The target is a bacterial tRNA (guanine-N(1)-)-methyltransferase, an enzyme that methylates a guanine in transfer RNA. The site of interest is a patch of its surface made of helices, strands and loops.

Target sequence: MNFEVLTLFPRSLEPIFQSSILGRASAKGIISINCTDIRDYTLDKHRRVDDAPYGGGYGMVMMCQPVVDCIRDVKKRLSGTTRVIYMSPQGGLFNQKKAEELSKYDNLILLCGHYEGIDERIIELEIDEELSVGNYVLTGGELPAAIVVDSVSRLIDGVLPSSECYSEESLQNGLLEHPQYTRPRVFEGLSVPEILINGDHAKQKKWKEEQSRLRTEKKRPDLLVNTEINDEQSEEKKQ

The starting design is a helical minibinder of 67 residues: SKRQDRIDYAEREIATNTRKVQRLQEKLAEAGNGAEGQEIKARLRRKIGELQARIAELQRMLARVRQ

Here is the predicted structure of the unmutated complex.
């Protein structure tokens, strides 16, 4: 799977993409992550990519020409299915279901905005989808793009050490993970639950499932409401 | 399943391209009737035609996958 990150700050992303699991997956050729500097596409002799917005207001807006030319040039080099995504607080919220959907594409082009945003005509001409990573405004789209790359990459076979690693993780079944414990058995007077030590795997599995439900009810009750809504919508589609 | 993934892909891409066609048709209606306006209309009609051809291709793919 190929990720094309279009940014004004390609060097800021390199440490993230070259580190740990992503770095190893890239070195193995399981994924490819390329950062393209949008400034390389400007026709301005001072390498400017922004200008004052029509209608007044504060700040600057990213211009059509360098962004559109960057997207189109990157698209020319790609084969297979491609989705062009603008990282924006006005997009639909990114979640695990969206990550699974995006993991089915051969290529993702992730546009990172800056300033007050991008010219609307860029969206009209070249953007397939806008995505938000939460109800907050960031200084640029680079951190949101990194979240998408990281979360989608984990779903690609061979990125994680085994498929079992991501099948039991939080949010895969709409529930939080059960509590985790490791050595030592006792730390500062706090003990590992006896059920995890006694070797009864059937009871351990039941305990884990019960704890997952209880933690979700306590910490993230909103995940349970969303699960019920999704089940009702699926039932309605069958009718 | 791989079949459902292809259906979901085709439906999503059709929806995306249909929205793009609609927005370009609005721009087409706003273009003037002078020489400059006719050039703009010609460019928009070509782009709309490309998108409509892509939608038709996706609809054929969807029909094949559902057989």
């Amino acid at each position: 799977m190929n990720f094309e990150v279009l940014t004004l700050f390609p060097r800021s992303l390199e440490p993230i993409f070259q580190s740990s699991i992503l770095g190893r997956a890239s070195a193995k050729g399981i994924i490819s992550i390329n950062c393209t500097d949008i400034r390389d596409y400007t026709l301005d002799k001072h390498r400017r990519v922004d200008d004052a917005p029509y209608g007044g207001g504060y700040g600057m807006v990213m211009m059509c020409q360098p962004v559109v030319d960057c997207i189109r040039d990157v698209k020319k080099r790609l084969s297979g299915t491609t989705r062009v995504i603008y990282m924006s607080p006005q997009g639909g919220l990114f979640n695990q279901k969206k990550a699974e959907e995006l993991s089915k594409y051969d290529n993702l082009i992730l546009l990172c905005g800056h300033y007050e945003g991008i010219d609307e005509r860029i969206i009209e001409l070249e953007i397939d989808e806008e995505l938000s990573v939460g109800n907050y405004v960031l200084t640029g789209g680079e951190l949101p793009a990194a979240i998408v790359v990281d979360s989608v990459s984990r779903l690609i076979d061979g990125v994680l050490p085994s498929s079992e690693c991501y099948s039991e993780e939080s949010l895969q079944n709409g529930l939080l993970e059960h509590p985790q414990y490791t050595r030592p058995r006792v730390f500062e007077g706090l003990s590992v639950p006896e059920i995890l030590i006694n070797g009864d795997h059937a009871k351990q599995k039941k305990w884990k499932e019960e704890q997952s439900r209880l933690r979700t009810e306590k910490k993230r009750p909103d995940l349970l409401v969303n699960t019920e809504i999704n089940d009702e919508q699926s039932e309605e589609k069958k009718q | 399943s791989k079949r459902q993934d292809r259906i979901d892909y085709a439906e999503r891409e059709i929806a995306t391209n249909t929205r793009k066609v609609q927005r370009l048709q609005e721009k087409l209606a706003e273009a003037g009737n002078g020489a400059e306006g006719q050039e703009i209309k010609a460019r928009l009609r070509r782009k709309i035609g490309e998108l409509q051809a892509r939608i038709a291709e996706l609809q054929r793919m969807l029909a094949r996958v559902r057989q």

On the target, the site takes in the stretch G80 to R83, the neighbours K104 and Y105, and the stretch E124 to D128, which mixes acidic and hydrophobic side chains. The binder meets it with its first helix. Every structure and binding outcome here comes from prediction, and none is measured. Each round is compared with the baseline, meaning the best design so far, and edits are always to the binder.

Round 1 pairs L24->F in the first helix with R43->A in the second. For this variant, the predicted affinity improves. Neither original residue has a steady contact with the target, and A43 has none either. The larger F24 just grazes the target's E124 and L125, while binder K20 gains a hydrogen bond to the backbone of target I127. The ring may help seat this part of the helix, but the edits are not tested apart. Both enter the baseline.

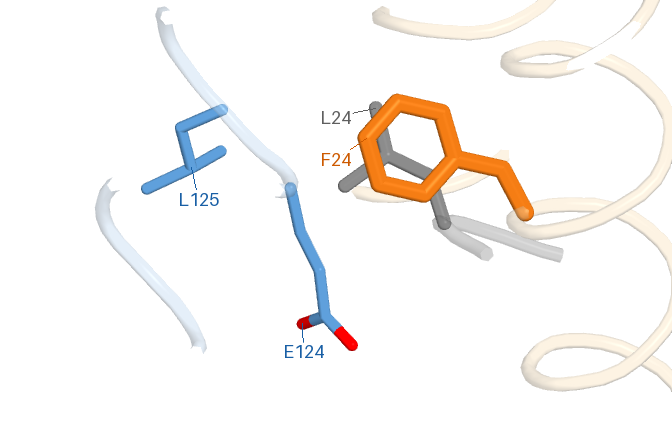
L24->F beside target E124 and L125, with the old side chain in gray, the new one in orange and target residues in blue. In every panel, a dashed line is a polar contact in that particular model; the text follows the consensus of the predictions, so the two can differ.

Round 2 makes R23->N in the first helix, and the binder is now predicted to bind more readily. The arginine only brushes target E124, and the asparagine makes no lasting contact. Elsewhere, binder K47 comes to rest against target L125, so the benefit may be indirect, through a small shift in how the helices sit. N23 is carried forward.

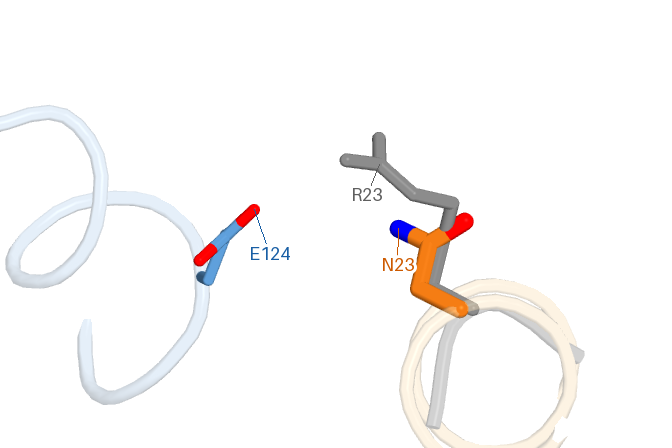
R23->N, shown with target E124.

Round 3 combines D5->N and K20->R, both in the first helix. Together they render the binder less potent in the prediction. N5 still lies against target K104 but, being neutral, loses the salt bridge. R20 keeps the lysine's bonds to target I127 and D128, and binder F24 gains contact with target E124. The lost charge pair is a plausible cause, although the bulkier arginine could contribute. The baseline stays.

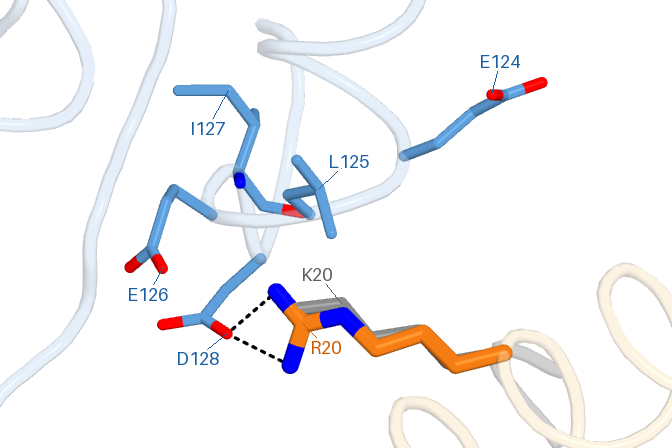
K20->R beside the target stretch from E124 to D128.

Round 4 brings E13->R and F24->W in the first helix and K47->R in the second. What they produce is much weaker predicted binding. In the baseline, E13 forms a salt bridge with target R83 and a hydrogen bond with target Y105, while F24 and K47 both lean on target L125. The variant cannot be placed reliably, so it offers no new contacts to read. An arginine facing R83 should be repelled, but any of these edits could do harm. None is kept.

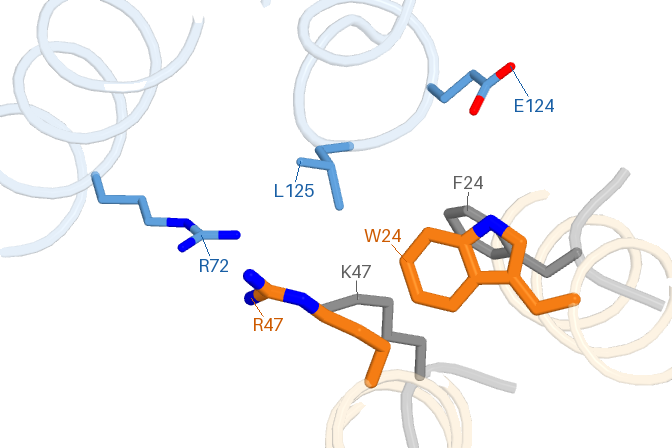
K47->R and F24->W with target R72, E124 and L125.

Round 5 tests E13->Y alone. Carrying it, the binder forms a modelled interaction far weaker than the baseline's, and no dependable binding arrangement emerges. Tyrosine is bulkier than glutamate and lacks the charge that pairs with target R83, so both fit and electrostatics may suffer. E13 remains.

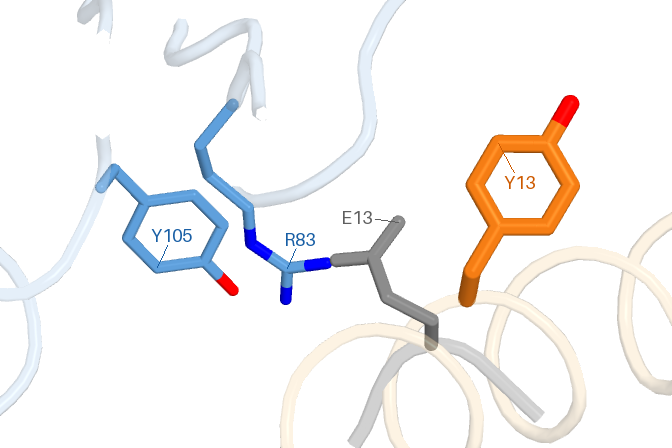
E13->Y with target R83 and Y105.

Round 6 makes D5->M, R12->M and R19->K along the first helix. For this variant, the computed affinity declines steeply. The methionines still touch the target, but position 5 loses its salt bridge to target K104, and position 12 loses its salt bridge to target E101 and its hydrogen bond to target Y105. K19 gives up the arginine's hydrogen bond to the backbone of target D128. Binder K20 and K47 also let go of target I127 and L125, respectively. A new salt bridge from binder D8 to K104 apparently cannot repay these losses, and the edits are dropped.

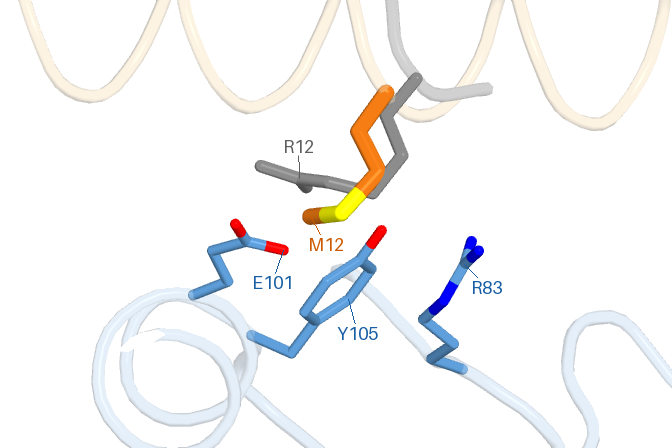
R12->M with target R83, E101 and Y105.

Round 7 introduces T16->K, and the binder is now expected to bind far less readily. T16, midway along the first helix, hydrogen bonds to target R83 and sits against target D128. With lysine there, the complex has no trustworthy geometry. A nearby aspartate might seem to invite a positive charge, but a long side chain probably lacks room and would also approach the positive R83. The threonine stays.

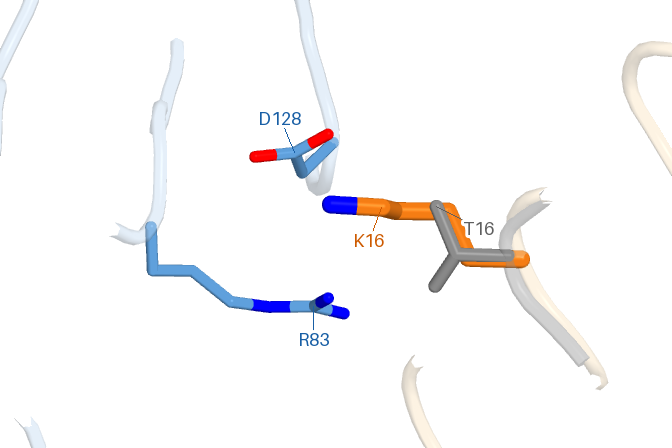
T16->K laid onto the earlier design's pose, with target R83 and D128.

Round 8 makes A35->P in the second helix. This renders the binder neither more nor less potent, as far as the prediction can tell. Neither residue has a steady hold on the target. Proline often disrupts helices, but it is commonly tolerated near their beginnings, which may apply here. The baseline is unchanged.

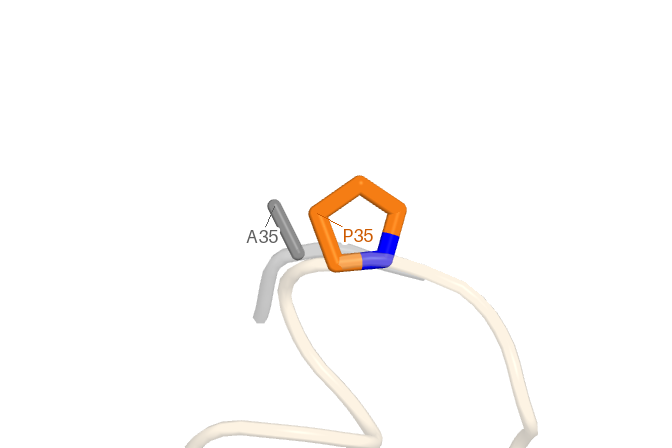
A35->P, with no target residue near enough to draw.

Round 9 tries K20->F. What it produces is far weaker computed binding. The lysine both hydrogen bonds to the backbone of target I127 and forms a salt bridge with target D128. A phenyl ring can do neither, which may be why the variant finds no convincing position on the target. K20 is retained.

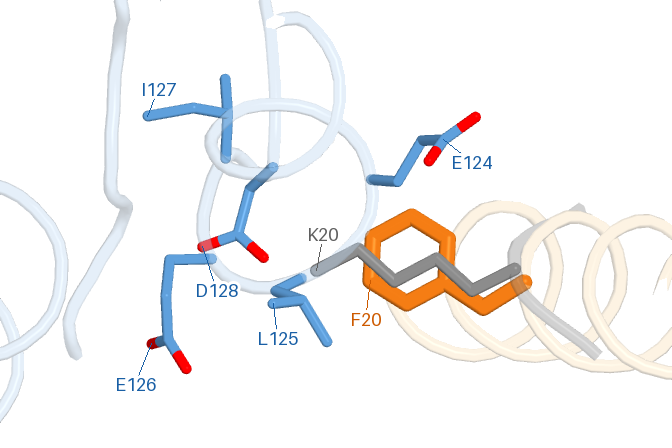
K20->F laid onto the earlier design's pose, with target E124 to D128.

Round 10 joins Y9->F and E13->W in the first helix. Carrying both, the binder forms a predicted interaction much weaker than the baseline's, and its placement is uncertain. Y9 normally rests on target T81 and Y105, and phenylalanine removes only its hydroxyl. Tryptophan replaces the acidic partner of target R83 with a large ring. Round 5 makes position 13 the likelier cause, without clearing F9. Neither edit is kept.

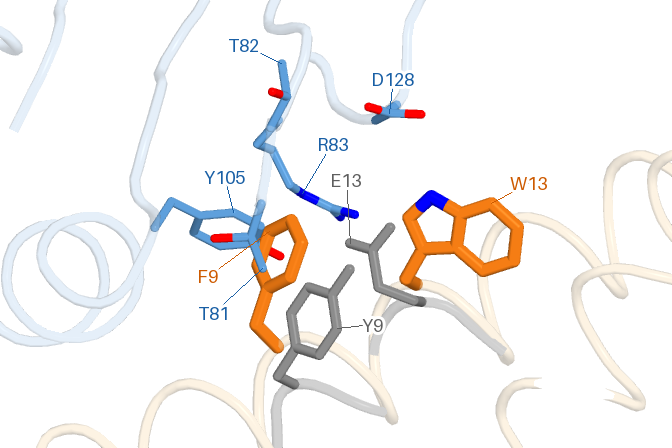
E13->W and Y9->F laid onto the earlier design's pose, with target T81, T82, R83, Y105 and D128.

Round 11 makes R6->K and E11->Q. For this variant, the predicted affinity holds about steady. Both positions belong to the first helix, yet neither engages the target consistently before or after. Even the binding helix thus seems to tolerate mild changes in side chains that make no contact. The baseline stands.

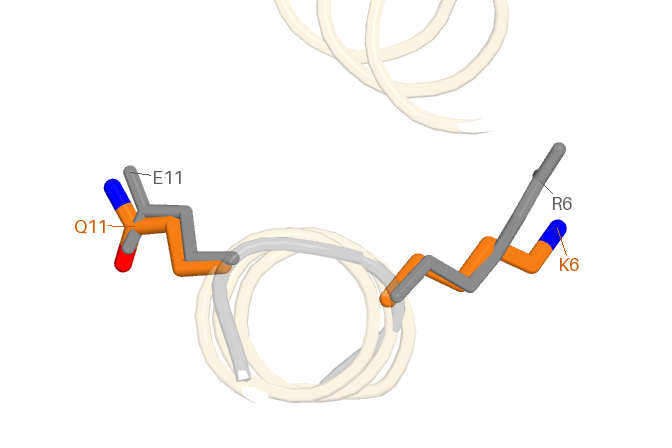
R6->K and E11->Q, with no target residue close enough to show.

Round 12 reverses a charge with R12->E, and the binder is now predicted to bind much less readily. R12 lies against target R83, pairs with target E101 and hydrogen bonds to target Y105. The glutamate instead forms a salt bridge with R83 and comes close to the like charge of target E129. In this setting, the new pair seems a poor trade for the lost bonds and added repulsion. The edit is set aside.

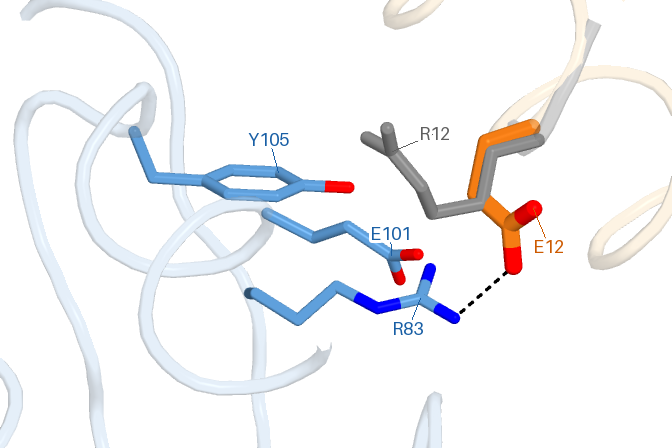
R12->E with target R83, E101 and Y105.

Round 13 combines D5->M, A10->I and R12->E in the first helix. They render the modelled binder far less potent, with no reliable docking arrangement. A10 has no steady contact to lose, but the other edits remove the partners of target K104 and E101. Those losses could explain the result, leaving the effect of I10 unknown. The baseline stays.

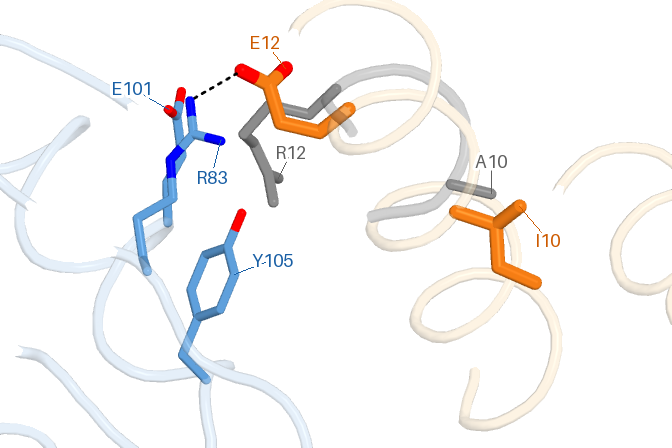
R12->E and A10->I with target R83, E101 and Y105.

Round 14 isolates R12->M. What it produces is weaker predicted binding. Methionine lies against target R83 and Y105 but cannot reproduce the arginine's salt bridge or hydrogen bond. The decline is smaller than with glutamate, consistent with charge removal costing less than charge reversal on this baseline. The edit is not kept.

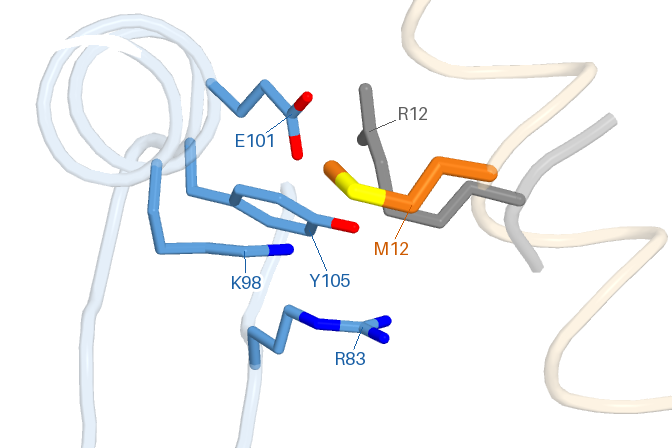
R12->M with target R83, K98, E101 and Y105.

Round 15 isolates F24->W. Carrying it, the binder forms an interaction predicted to be far weaker than the baseline's. Tryptophan still touches target L125, but binder K20 loses its hydrogen bond to target I127, and binder K47 loses contact with L125. The larger ring may prop its neighbours away from the surface. F24 remains.

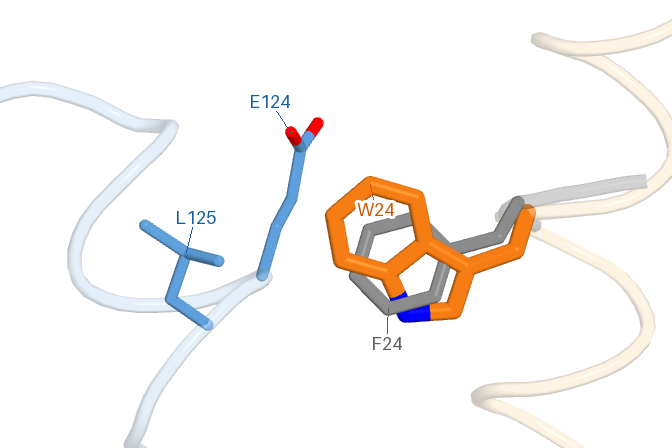
F24->W with target E124 and L125.

Round 16 makes Y9->A. For this variant, the computed affinity improves. Alanine keeps the contacts with target T81 and Y105 and adds target K104, suggesting that the helix settles closer without the ring. The polar contacts rearrange too. Binder D8 takes over from D5 in the salt bridge to K104, and binder R12 loses its hydrogen bond to Y105. Binder E13 trades its salt bridge with target R83 for a hydrogen bond to the backbone of target T82, and binder K47 gains one to the backbone of target L125. A9 joins the baseline.

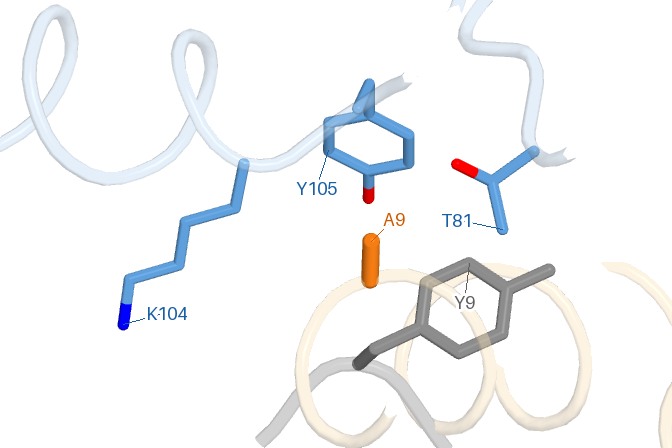
Y9->A with target T81, K104 and Y105.

Round 17 applies A10->I, R12->E and N23->R, and the binder is now expected to bind more readily. I10 sits against target T81, which alanine only skims. E12 rests on target Y105, giving up the salt bridge to target E101 but also removing a positive charge near target K104. The restored R23 hydrogen bonds to the backbone of target E124. Recall that R12->E fares badly with Y9 present. The rearrangement around A9 may change what position 12 needs, or the other edits may outweigh a cost, so no single edit earns the credit. All are kept.

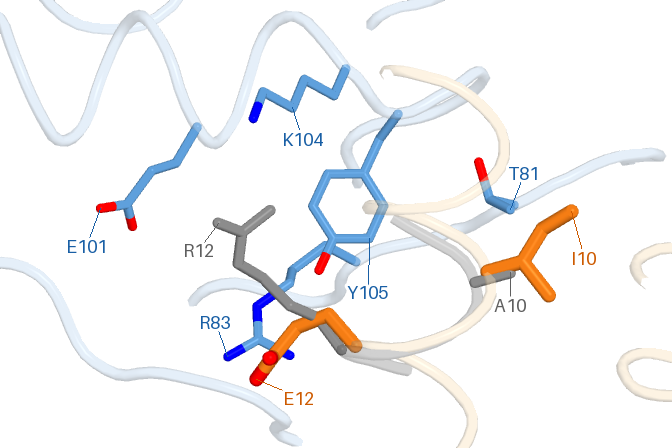
R12->E and A10->I with target T81, R83, E101, K104 and Y105.

This last variant is the best overall, with a confidently modelled interface and predicted binding far better than the start's. It carries Y9->A, A10->I, R12->E, L24->F and R43->A, with position 23 back at arginine.

Final sequence: SKRQDRIDAIEEEIATNTRKVQRFQEKLAEAGNGAEGQEIKAALRRKIGELQARIAELQRMLARVRQ

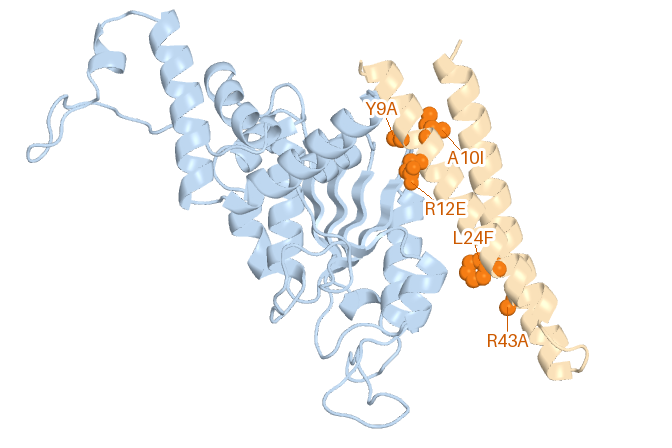
The whole final complex, with the target in pale blue, the binder in pale orange and side chains that differ from the start as orange spheres.

What, then, does this target want? The predictions favor a first helix with a small side chain at position 9, facing target T81, K104 and Y105, and an aspartate at 5 or 8 to pair with K104. They favor glutamate at 13 near target T82 and R83, a compact threonine at 16 to bond with R83, and lysine at 20 to pair with target D128. Around target L125, the preferred designs place binder F24 and K47, and the best adds contacts from binder R54 and M61 to target G80. Binder I10, E12 and R23 are favored as a group, alongside A9.

The predictions argue against aromatic residues at 13 or 20, lysine at 16 and tryptophan at 24. They also disfavor exchanging R12 for methionine or glutamate while Y9 is present, so the charge at position 12 is best judged together with its neighbours.